Nanobody variants against UPF0235 protein AUK45_00815

The target was the bacterial UPF0235 protein AUK45_00815.

Target sequence: MKYLRIKVIPKSPKTEIVGELDDGTIKIRVAAPPEKGKANAELIKFLAKHFGINKSDIKIISGKSEPLKLVKIES

Starting nanobody, numbered sequentially along the chain: QVQLQESGGGLVQPGGSLRLSCAASGRISSNDEWSWFRQAPGKEREFVAVAAWGGSRNFYADSVQGRFTVSRDDAKNTVYLQMNSLKPEDTAVYYCAILERVGYILTPAYWGQGTQVTVSA

Modelled complex:
């Protein structure tokens, strides 16, 4: 199992990793609005592709409603 | 090698409070993060809280946000979990863990033996 600290930047033209904060948090812009879980769904889709794994192996375990998230990856 | 020892578990009434401690032997990297997990009977071990290093924001499972506070005392090589407003659904074995950082990935590397918390009238 692995964990990622992620800051989500919603409402972007492209979903991509855009940098890292001093504390190791990864900034990811997402091509989706923030509401109704749309940004979360886009984030999970992106991470599944990025790591070459199923979306079902990715869970947001903290901060579902916040830009700062803790994400669990089951591998 | 790091060894972790939890303490502070017990029986408490709903609405009560407990403070868990976890002491580590050996050196912990400043980039590693202290965490608490729990496992209720018949359930998978689940994330509870992580104490981030430095001034970084701590994270909590949504089910405990606002009720639990994690803190670390690097001089004592110890992490704490203050549990307030306890509910029967918080009943579980609580485990301390160290998440080792490699780049932006945190991986559980060391686990304690666990301490039982029981919330019952």
């Amino acid at each position: 199992m692995k964990y990622l600290r992620i800051k989500v930047i919603p409402k972007s033209p492209k979903t991509e990793i855009v940098g890292e904060l001093d504390d190791g948090t990864i900034k990811i812009r997402v091509a989706a609005p923030p509401e109704k879980g749309k940004a979360n769904a886009e984030l999970i889709k992106f991470l599944a592709k990025h790591f070459g794994i199923n979306k079902s192996d990715i869970k947001i375990i903290s901060g579902k409603s916040e830009p700062l998230k803790l994400v669990k990856i089951e591998s | 090698q790091v060894q972790l020892q939890e303490s502070g578990g017990g029986l408490v009434q709903p609405g009560g409070s407990l403070r868990l401690s976890c002491a580590a032997s050996g050196r912990i990297s400043s980039n590693d993060e202290w965490s608490w997990f729990r496992q209720a009977p018949g359930k998978e071990r689940e994330f509870v809280a992580v104490a981030a290093w430095g001034g970084s924001r701590n994270f909590y499972a949504d089910s405990v946000q606002g009720r639990f506070t994690v803190s670390r005392d690097d001089a004592k090589n110890t992490v704490y979990l203050q549990m307030n407003s306890l509910k029967p659904e918080d009943t579980a074995v609580y485990y301390c863990a160290i998440l080792e950082r490699v780049g932006y990935i945190l991986t559980p590397a060391y686990w304690g033996q666990g301490t039982q918390v029981t919330v019952s009238a």

All structures, and all verdicts on whether binding rose, fell or held, were computed rather than measured.

Variant 1. The first replacement was Trp53→Glu in the binder's CDR2, where the indole had rested against target Asp23. The variant ranked higher and became the current lead. Glu53 made no lasting contact with the target, and binder Leu106 lost touch with target Arg5. A bulky ring may have been poorly suited to a spot beside an acidic loop, but the contacts did not explain the gain.

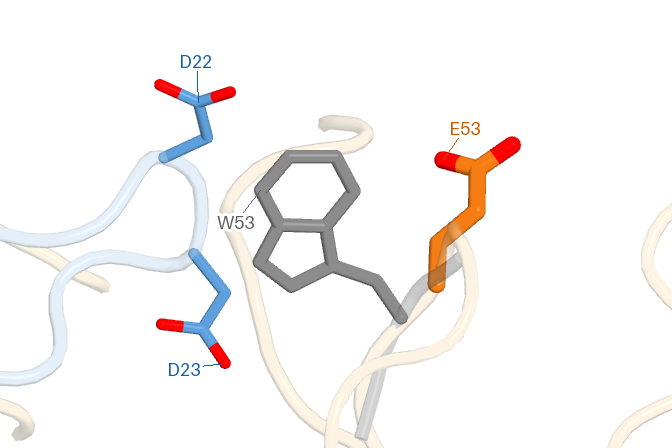
Trp53→Glu near target Asp22 and Asp23, with the old side chain in gray, the new one in orange and target residues in blue. Dashes in these pictures mark polar contacts in a single prediction; some don't hold up in repeat predictions, and the text doesn't count them.

Variant 2. Phe59→Ile in CDR2 was combined with Arg101→His and Tyr104→Phe in CDR3. Phe59 had covered target Arg5, Ser62, Leu68, Lys69 and Leu70. Arg101 had hydrogen-bonded to the target's Asp23 backbone, close to the like charge of Arg5, while Tyr104 had lain against target Leu4, Ile26 and Phe51 and hydrogen-bonded to His50. The modelled interaction became much weaker, and the current lead stayed. Ile59 no longer reached Ser62 or Lys69, His101 only grazed Asp23 and Gly24, and Phe104 kept the packing without the hydrogen bond. Any of these losses could have contributed.

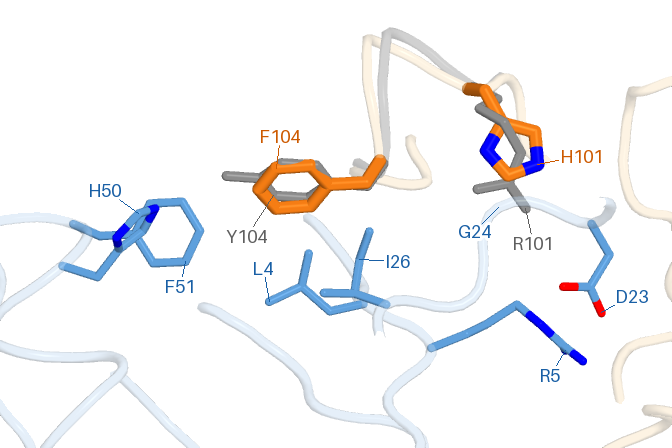
Tyr104→Phe and Arg101→His with target Leu4, Arg5, Asp23, Ile26, His50 and Phe51.

Variant 3. Glu33→Trp changed a CDR1 residue that had lain against target Arg5 and formed a salt bridge with it. This variant was far inferior by the score and was dropped. Trp33 contacted Arg5 and target Leu70, and binder Glu53 took over the salt bridge. However, binder Ser56, Arg57 and Phe59 lost contacts with target Asp23, Arg5 and Lys69, respectively. In this background, fitting the large ring may have unsettled CDR2.

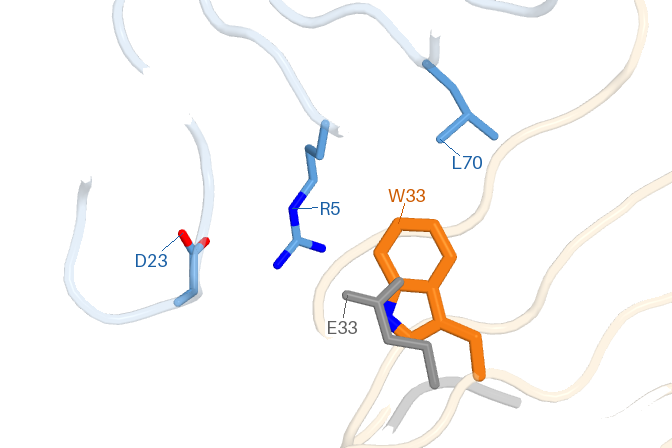
Glu33→Trp with target Arg5, Asp23 and Leu70.

Variant 4. Leu106→Phe altered a CDR3 residue that had packed against target Tyr3 and shared a backbone hydrogen bond with it. The replacement was predicted to be harmless but brought no gain, and it was not kept. Phe106 preserved both interactions and also reached target Arg5. Binder Arg101 gained bonds to target Glu20 and Asp22, while Ser56 and Arg57 lost their links to target Asp23 and Arg5. These shifts may have cancelled out.

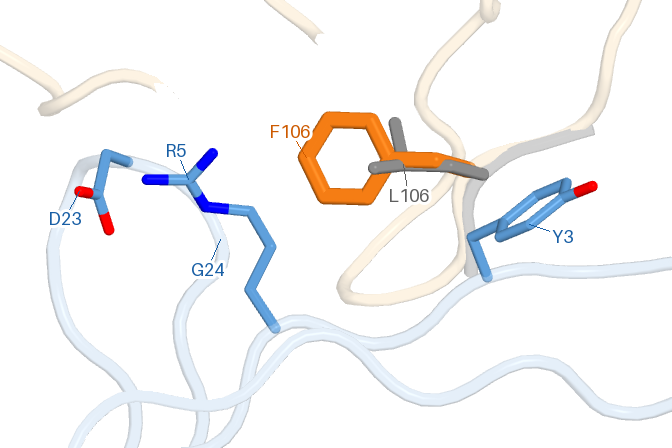
Leu106→Phe with target Tyr3, Arg5, Asp23 and Gly24.

Variant 5. Tyr104→Pro exchanged the binder ring that had touched target Leu4, Ile26 and Phe51 and hydrogen-bonded to His50. It ranked lower, leaving the current lead in place. Pro104 retained only Ile26 from that set, though it gained a backbone hydrogen bond with target Arg5. With the loop seated this way, the small proline probably could not make up for the surface that tyrosine had covered.

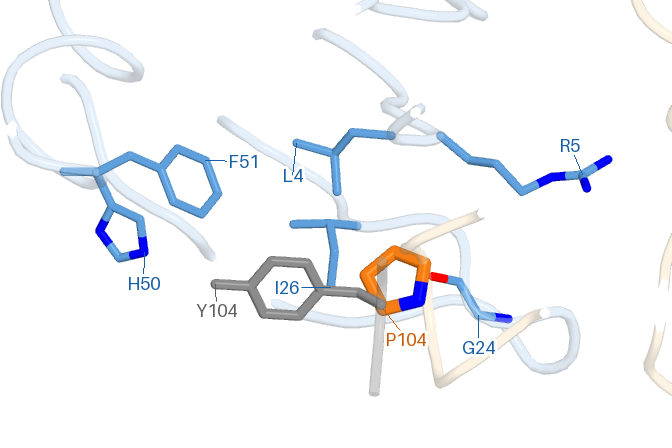
Tyr104→Pro with target Leu4, Arg5, Ile26, His50 and Phe51.

Variant 6. Phe59→Trp, Arg101→Glu and Tyr104→Arg were made together. The old binder residues had contacted, respectively, the target patch around Leu68 and Leu70, the Asp23 backbone, and the Leu4, Ile26, His50 and Phe51 cluster. The combination was predicted to be harmful and was set aside. Glu101 formed a salt bridge with target Arg5 and Arg104 with target Glu20, but the Asp23 bond and most of the tyrosine's contacts vanished, and Trp59 missed target Ser62. The new charge pairs apparently did not repay the losses, though no single replacement could be blamed.

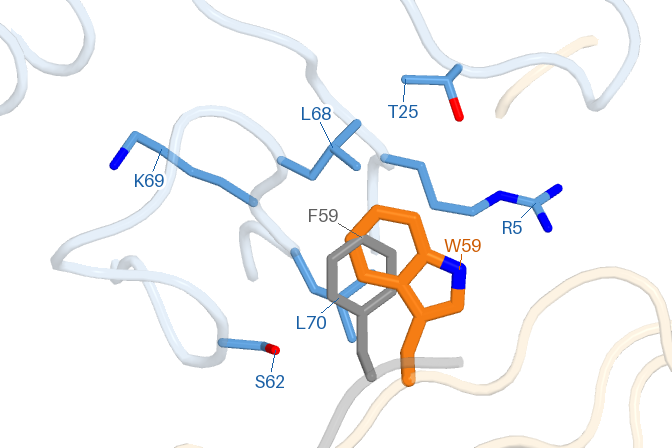
Phe59→Trp with target Arg5, Ser62, Leu68, Lys69 and Leu70.

Variant 7. Tyr104→Asp, Leu106→Ala and Pro108→Ala all fell in CDR3. Tyr104 had occupied the target surface around Leu4 and Ile26, while Leu106 and Pro108 had both leaned on target Tyr3. The variant ranked far lower and was discarded. It could not be placed reliably on the target, so its contacts were unknown. Stripping this much nonpolar surface from the loop, while adding a charge, plausibly removed its grip.

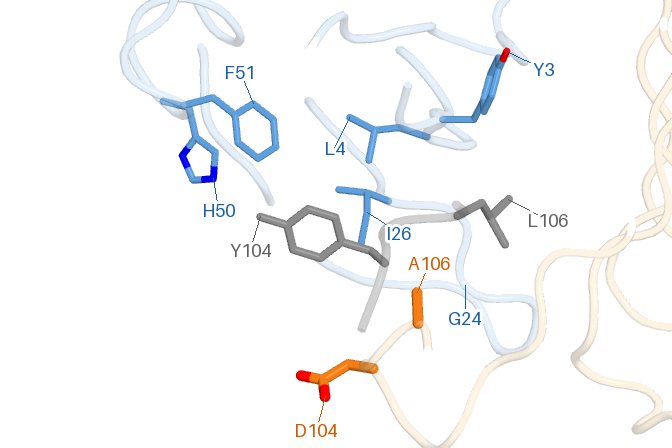
Tyr104→Asp and Leu106→Ala, laid onto the current lead's pose, with target Tyr3, Leu4, Ile26, His50 and Phe51.

Variant 8. Arg57→Gln changed a CDR2 residue that had touched target Leu68 and hydrogen-bonded through its backbone to target Arg5. The modelled interaction was about as strong as before, and the current lead was retained. Gln57 kept both contacts, and binder Pro108 additionally met target Met1. Neither of the preserved contacts required a positive charge, which may explain the tolerance.

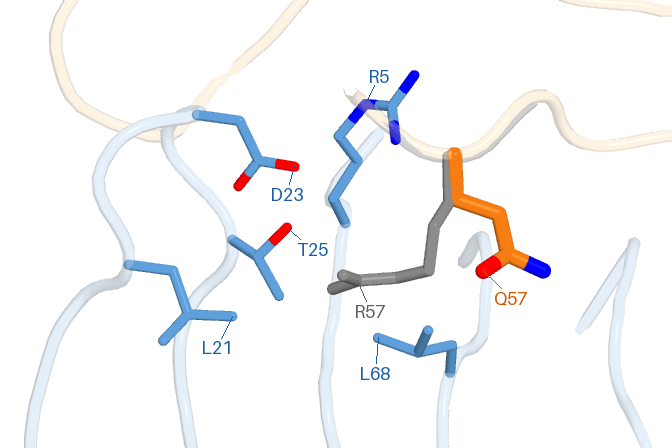
Arg57→Gln with target Arg5, Asp23 and Leu68.

Variant 9. Arg57→Pro returned to the same binder position, with its backbone bond to target Arg5 and its packing against Leu68. The variant was inferior by the score and was not carried forward. Both contacts survived and binder Leu106 gained one with Arg5, so the contacts gave no explanation. Proline restricts the backbone and lacks an amide hydrogen, and it may have strained CDR2 where glutamine did not.

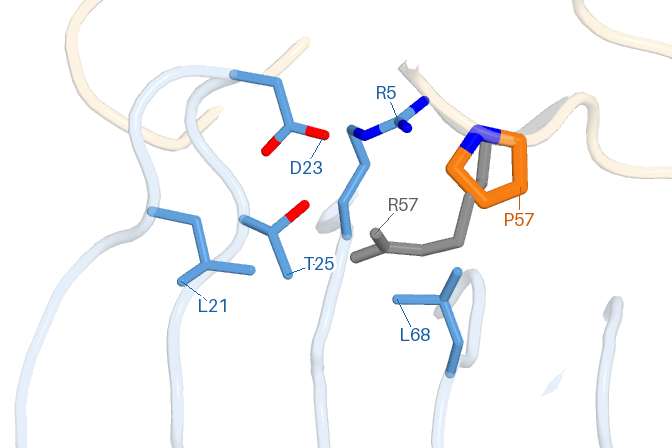
Arg57→Pro with target Arg5, Asp23 and Leu68.

Variant 10. Glu33→Trp, Ala52→Thr and Leu106→Phe spanned all three CDRs. Glu33 had been salt-bridged to target Arg5, Ala52 had just brushed that residue, and Leu106 had held target Tyr3. The modelled interaction became much stronger, and this variant became the current lead with all three replacements. Trp33 lay against Arg5 and target Leu70, Thr52 still only brushed Arg5, and Phe106 kept the Tyr3 interactions. Binder Glu53 paired with Arg5 and Leu99 met Tyr3, while Tyr104 lost its bond to target His50. Alone, Trp33 had been predicted to be very harmful despite similar contacts, and Phe106 neutral. Thr52 was never tried alone, so the gain could be credited only to the combination, and the contacts did not account for it.

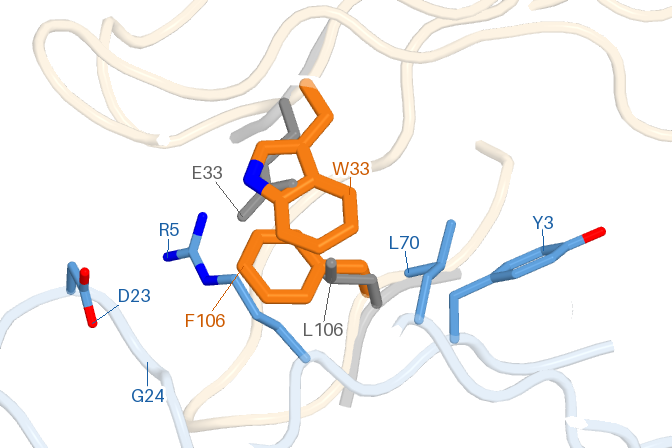
Leu106→Phe and Glu33→Trp with target Tyr3, Arg5, Asp23 and Leu70.

Variant 11. Trp34→Met altered a CDR1 residue with no persistent target contact. The ranking was essentially unchanged, and Trp34 stayed. Met34 also remained out of contact, and the small shifts elsewhere included binder Phe59 losing target Lys69. This position probably contributed little directly to the interface.

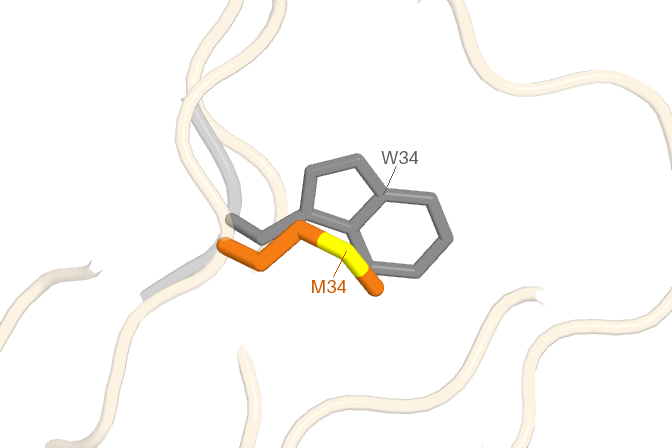
Trp34→Met, with no target residue close enough to be drawn.

Variant 12. Glu53→Asp shortened the binder side chain that had been paired with target Arg5, near the like-charged target Asp23. It was predicted to be harmless, without displacing the current lead. Asp53 kept both the salt bridge and the unfavorable neighbor, and binder Thr52 gained a hydrogen bond to Arg5. The charge seemed to matter more here than the chain length.

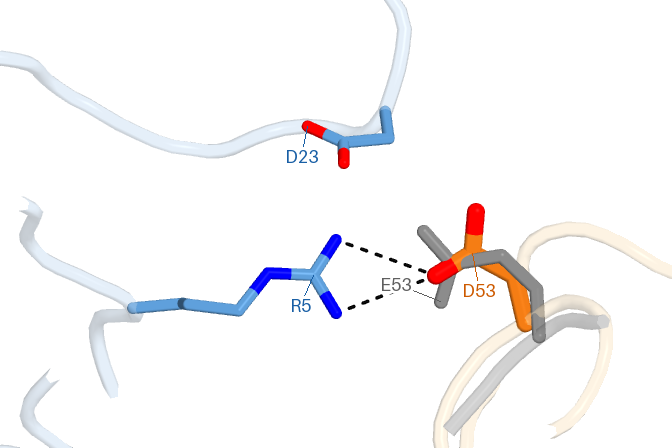
Glu53→Asp with target Arg5 and Asp23.

Variant 13. Tyr104→Lys changed a binder residue that, in the current lead, had been touching target Leu4, Glu20 and Ile26, with a backbone hydrogen bond to Glu20. The variant was level by the score and was not adopted. Lys104 formed a salt bridge with Glu20 and lay along target Gly24 and Ile26, giving up Leu4 and the backbone bond. Charge pairing may have roughly replaced what was lost.

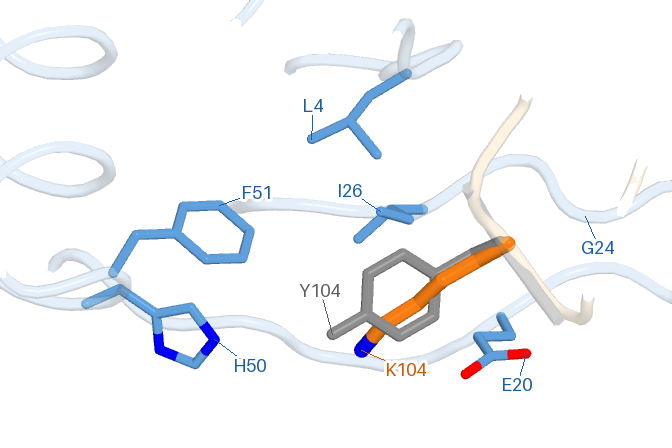
Tyr104→Lys with target Leu4, Glu20, Gly24 and Ile26.

Variant 14. Tyr104→Pro was tried in this newer background, where the tyrosine had contacted target Leu4, Glu20 and Ile26. It ranked higher and became the current lead. Pro104 rested against Glu20 and Ile26, with no added contact to explain the gain. Unlike in variant 5, the tyrosine had already lost its contacts with target His50 and Phe51. There was therefore less to give up, and stiffening CDR3 may now have outweighed the cost.

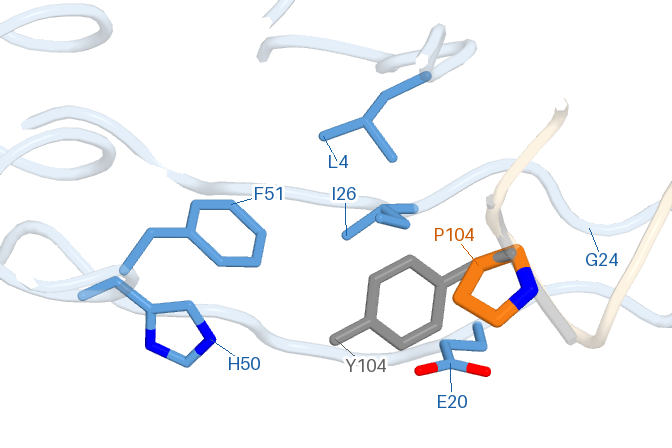
Tyr104→Pro with target Leu4, Glu20, Gly24 and Ile26.

Variant 15. Arg101→Asn shortened a CDR3 side chain that had lain against target Asp23 and hydrogen-bonded to the Asp22 backbone. The replacement was predicted to be very harmful, so Arg101 stayed. Asn101 made no stable contact, and binder Pro104 and Phe106 lost their packing against target Glu20 and Tyr3. The long, positive arginine probably tethered CDR3 to the acidic loop, supporting its neighbors as well.

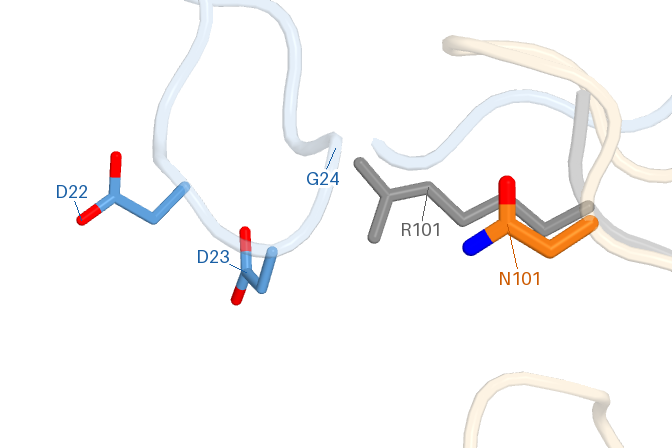
Arg101→Asn with target Asp22, Asp23 and Gly24.

Variant 16. Pro108→Arg changed the CDR3 proline that had sat against target Tyr3. The variant was far inferior by the score and was dropped. No dependable binding arrangement emerged, leaving the new contacts unknown. Proline may have both shaped the loop and offered a compact nonpolar face to Tyr3, roles for which a flexible, charged arginine is poorly suited.

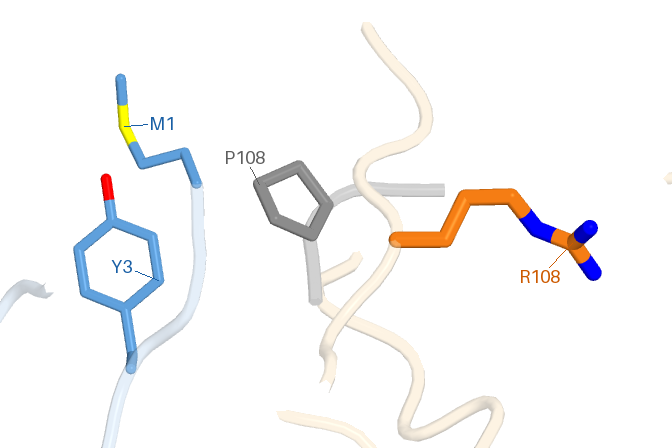
Pro108→Arg, laid onto the current lead's pose, with target Met1 and Tyr3.

Variant 17. Trp33→Ile, Leu99→Met and Thr107→Trp were combined. In the binder, Trp33 had covered target Arg5 and Leu70, Leu99 had touched target Tyr3, and Thr107 had skimmed target Met1 and Lys2. The modelled interaction weakened sharply, and the current lead stood. Ile33 scarcely reached Arg5, Met99 kept Tyr3, and Trp107 made only glancing contacts. Binder Arg57 paired with target Asp23, but Arg101 left that acidic loop and sat near the like-charged Arg5. The lost indole packing and displaced arginine were plausible causes, although the replacements were not separated.

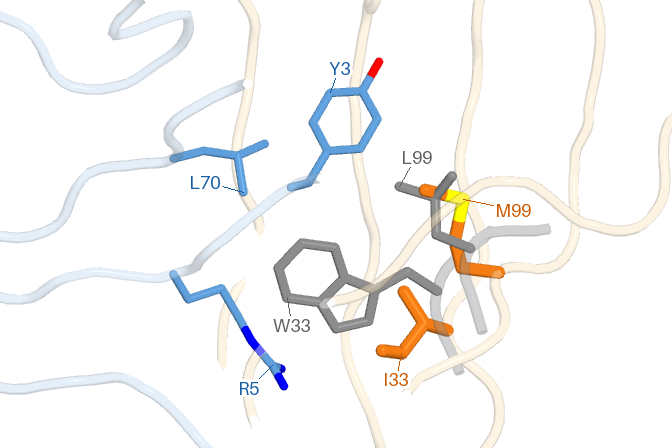
Trp33→Ile and Leu99→Met with target Tyr3, Arg5 and Leu70.

Variant 18. Glu53→Asp was repeated, now with Pro104 in the binder. Glu53 had still been salt-bridged to target Arg5 and close to Asp23. The variant ranked about the same, and Glu53 was kept. Asp53 reproduced both relationships, again suggesting that either acid could serve.

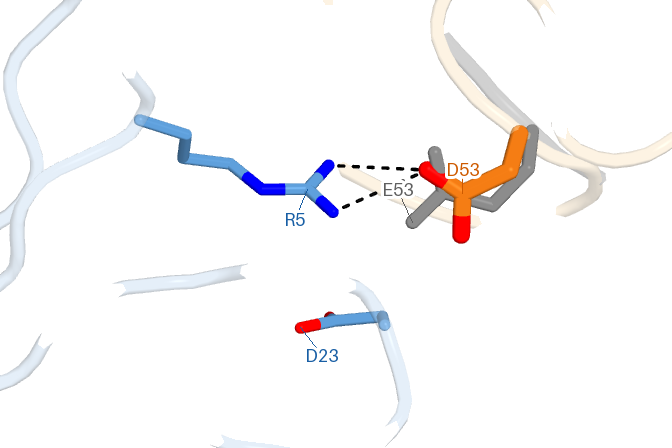
Glu53→Asp between target Arg5 and Asp23.

The best design overall was variant 14, carrying Glu33→Trp, Ala52→Thr, Trp53→Glu, Tyr104→Pro and Leu106→Phe. It ranked far higher than the starting nanobody, and its interface was predicted with confidence.

Final sequence: QVQLQESGGGLVQPGGSLRLSCAASGRISSNDWWSWFRQAPGKEREFVAVATEGGSRNFYADSVQGRFTVSRDDAKNTVYLQMNSLKPEDTAVYYCAILERVGPIFTPAYWGQGTQVTVSA

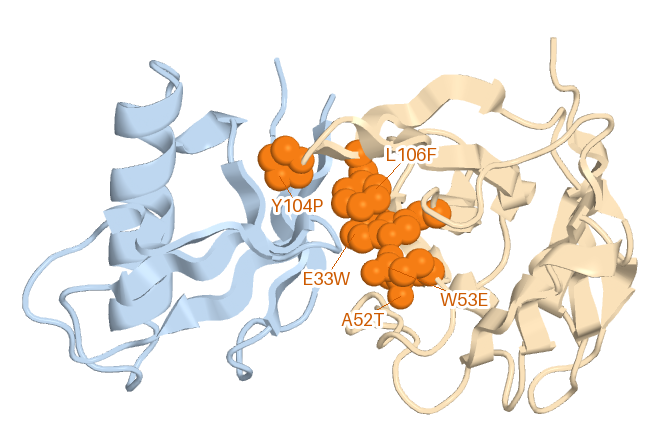
The whole final complex, with the target in pale blue, the binder in pale orange and the side chains that differ from the start as orange spheres.

The predictions favored a binder that surrounded target Tyr3 with nonpolar side chains: Phe37, Leu99, Pro108 and either Phe or Leu at 106, whose backbone also bonded to Tyr3. Binder Ile105 covered target Lys2 and Leu4. Aromatic residues suited the target surface from Arg5 to Ile61, Leu68 and Leu70, which binder Trp33, Phe47 and Phe59 shared, while the backbone of binder Tyr60 bonded to target Ser62. Trp33 was favored only when introduced with Thr52 and Phe106.

For polar contacts, the predictions favored an acid of either length at binder position 53, facing target Arg5, and arginine at 101, reaching target Asp22 and Asp23. Binder Arg57 paired with target Glu66 in the final model, though glutamine had been tolerated there earlier. Proline at 104, against target Glu20 and Ile26, was favored only in the later background.

The changes to avoid, by these predictions, were proline at binder position 57, asparagine at 101, arginine at 108 and wholesale removal of nonpolar side chains from CDR3. Combinations that replaced Phe59, or Trp33 once it was established, also ranked lower, and added salt bridges did not rescue variants that had lost packing and the Arg101 anchor.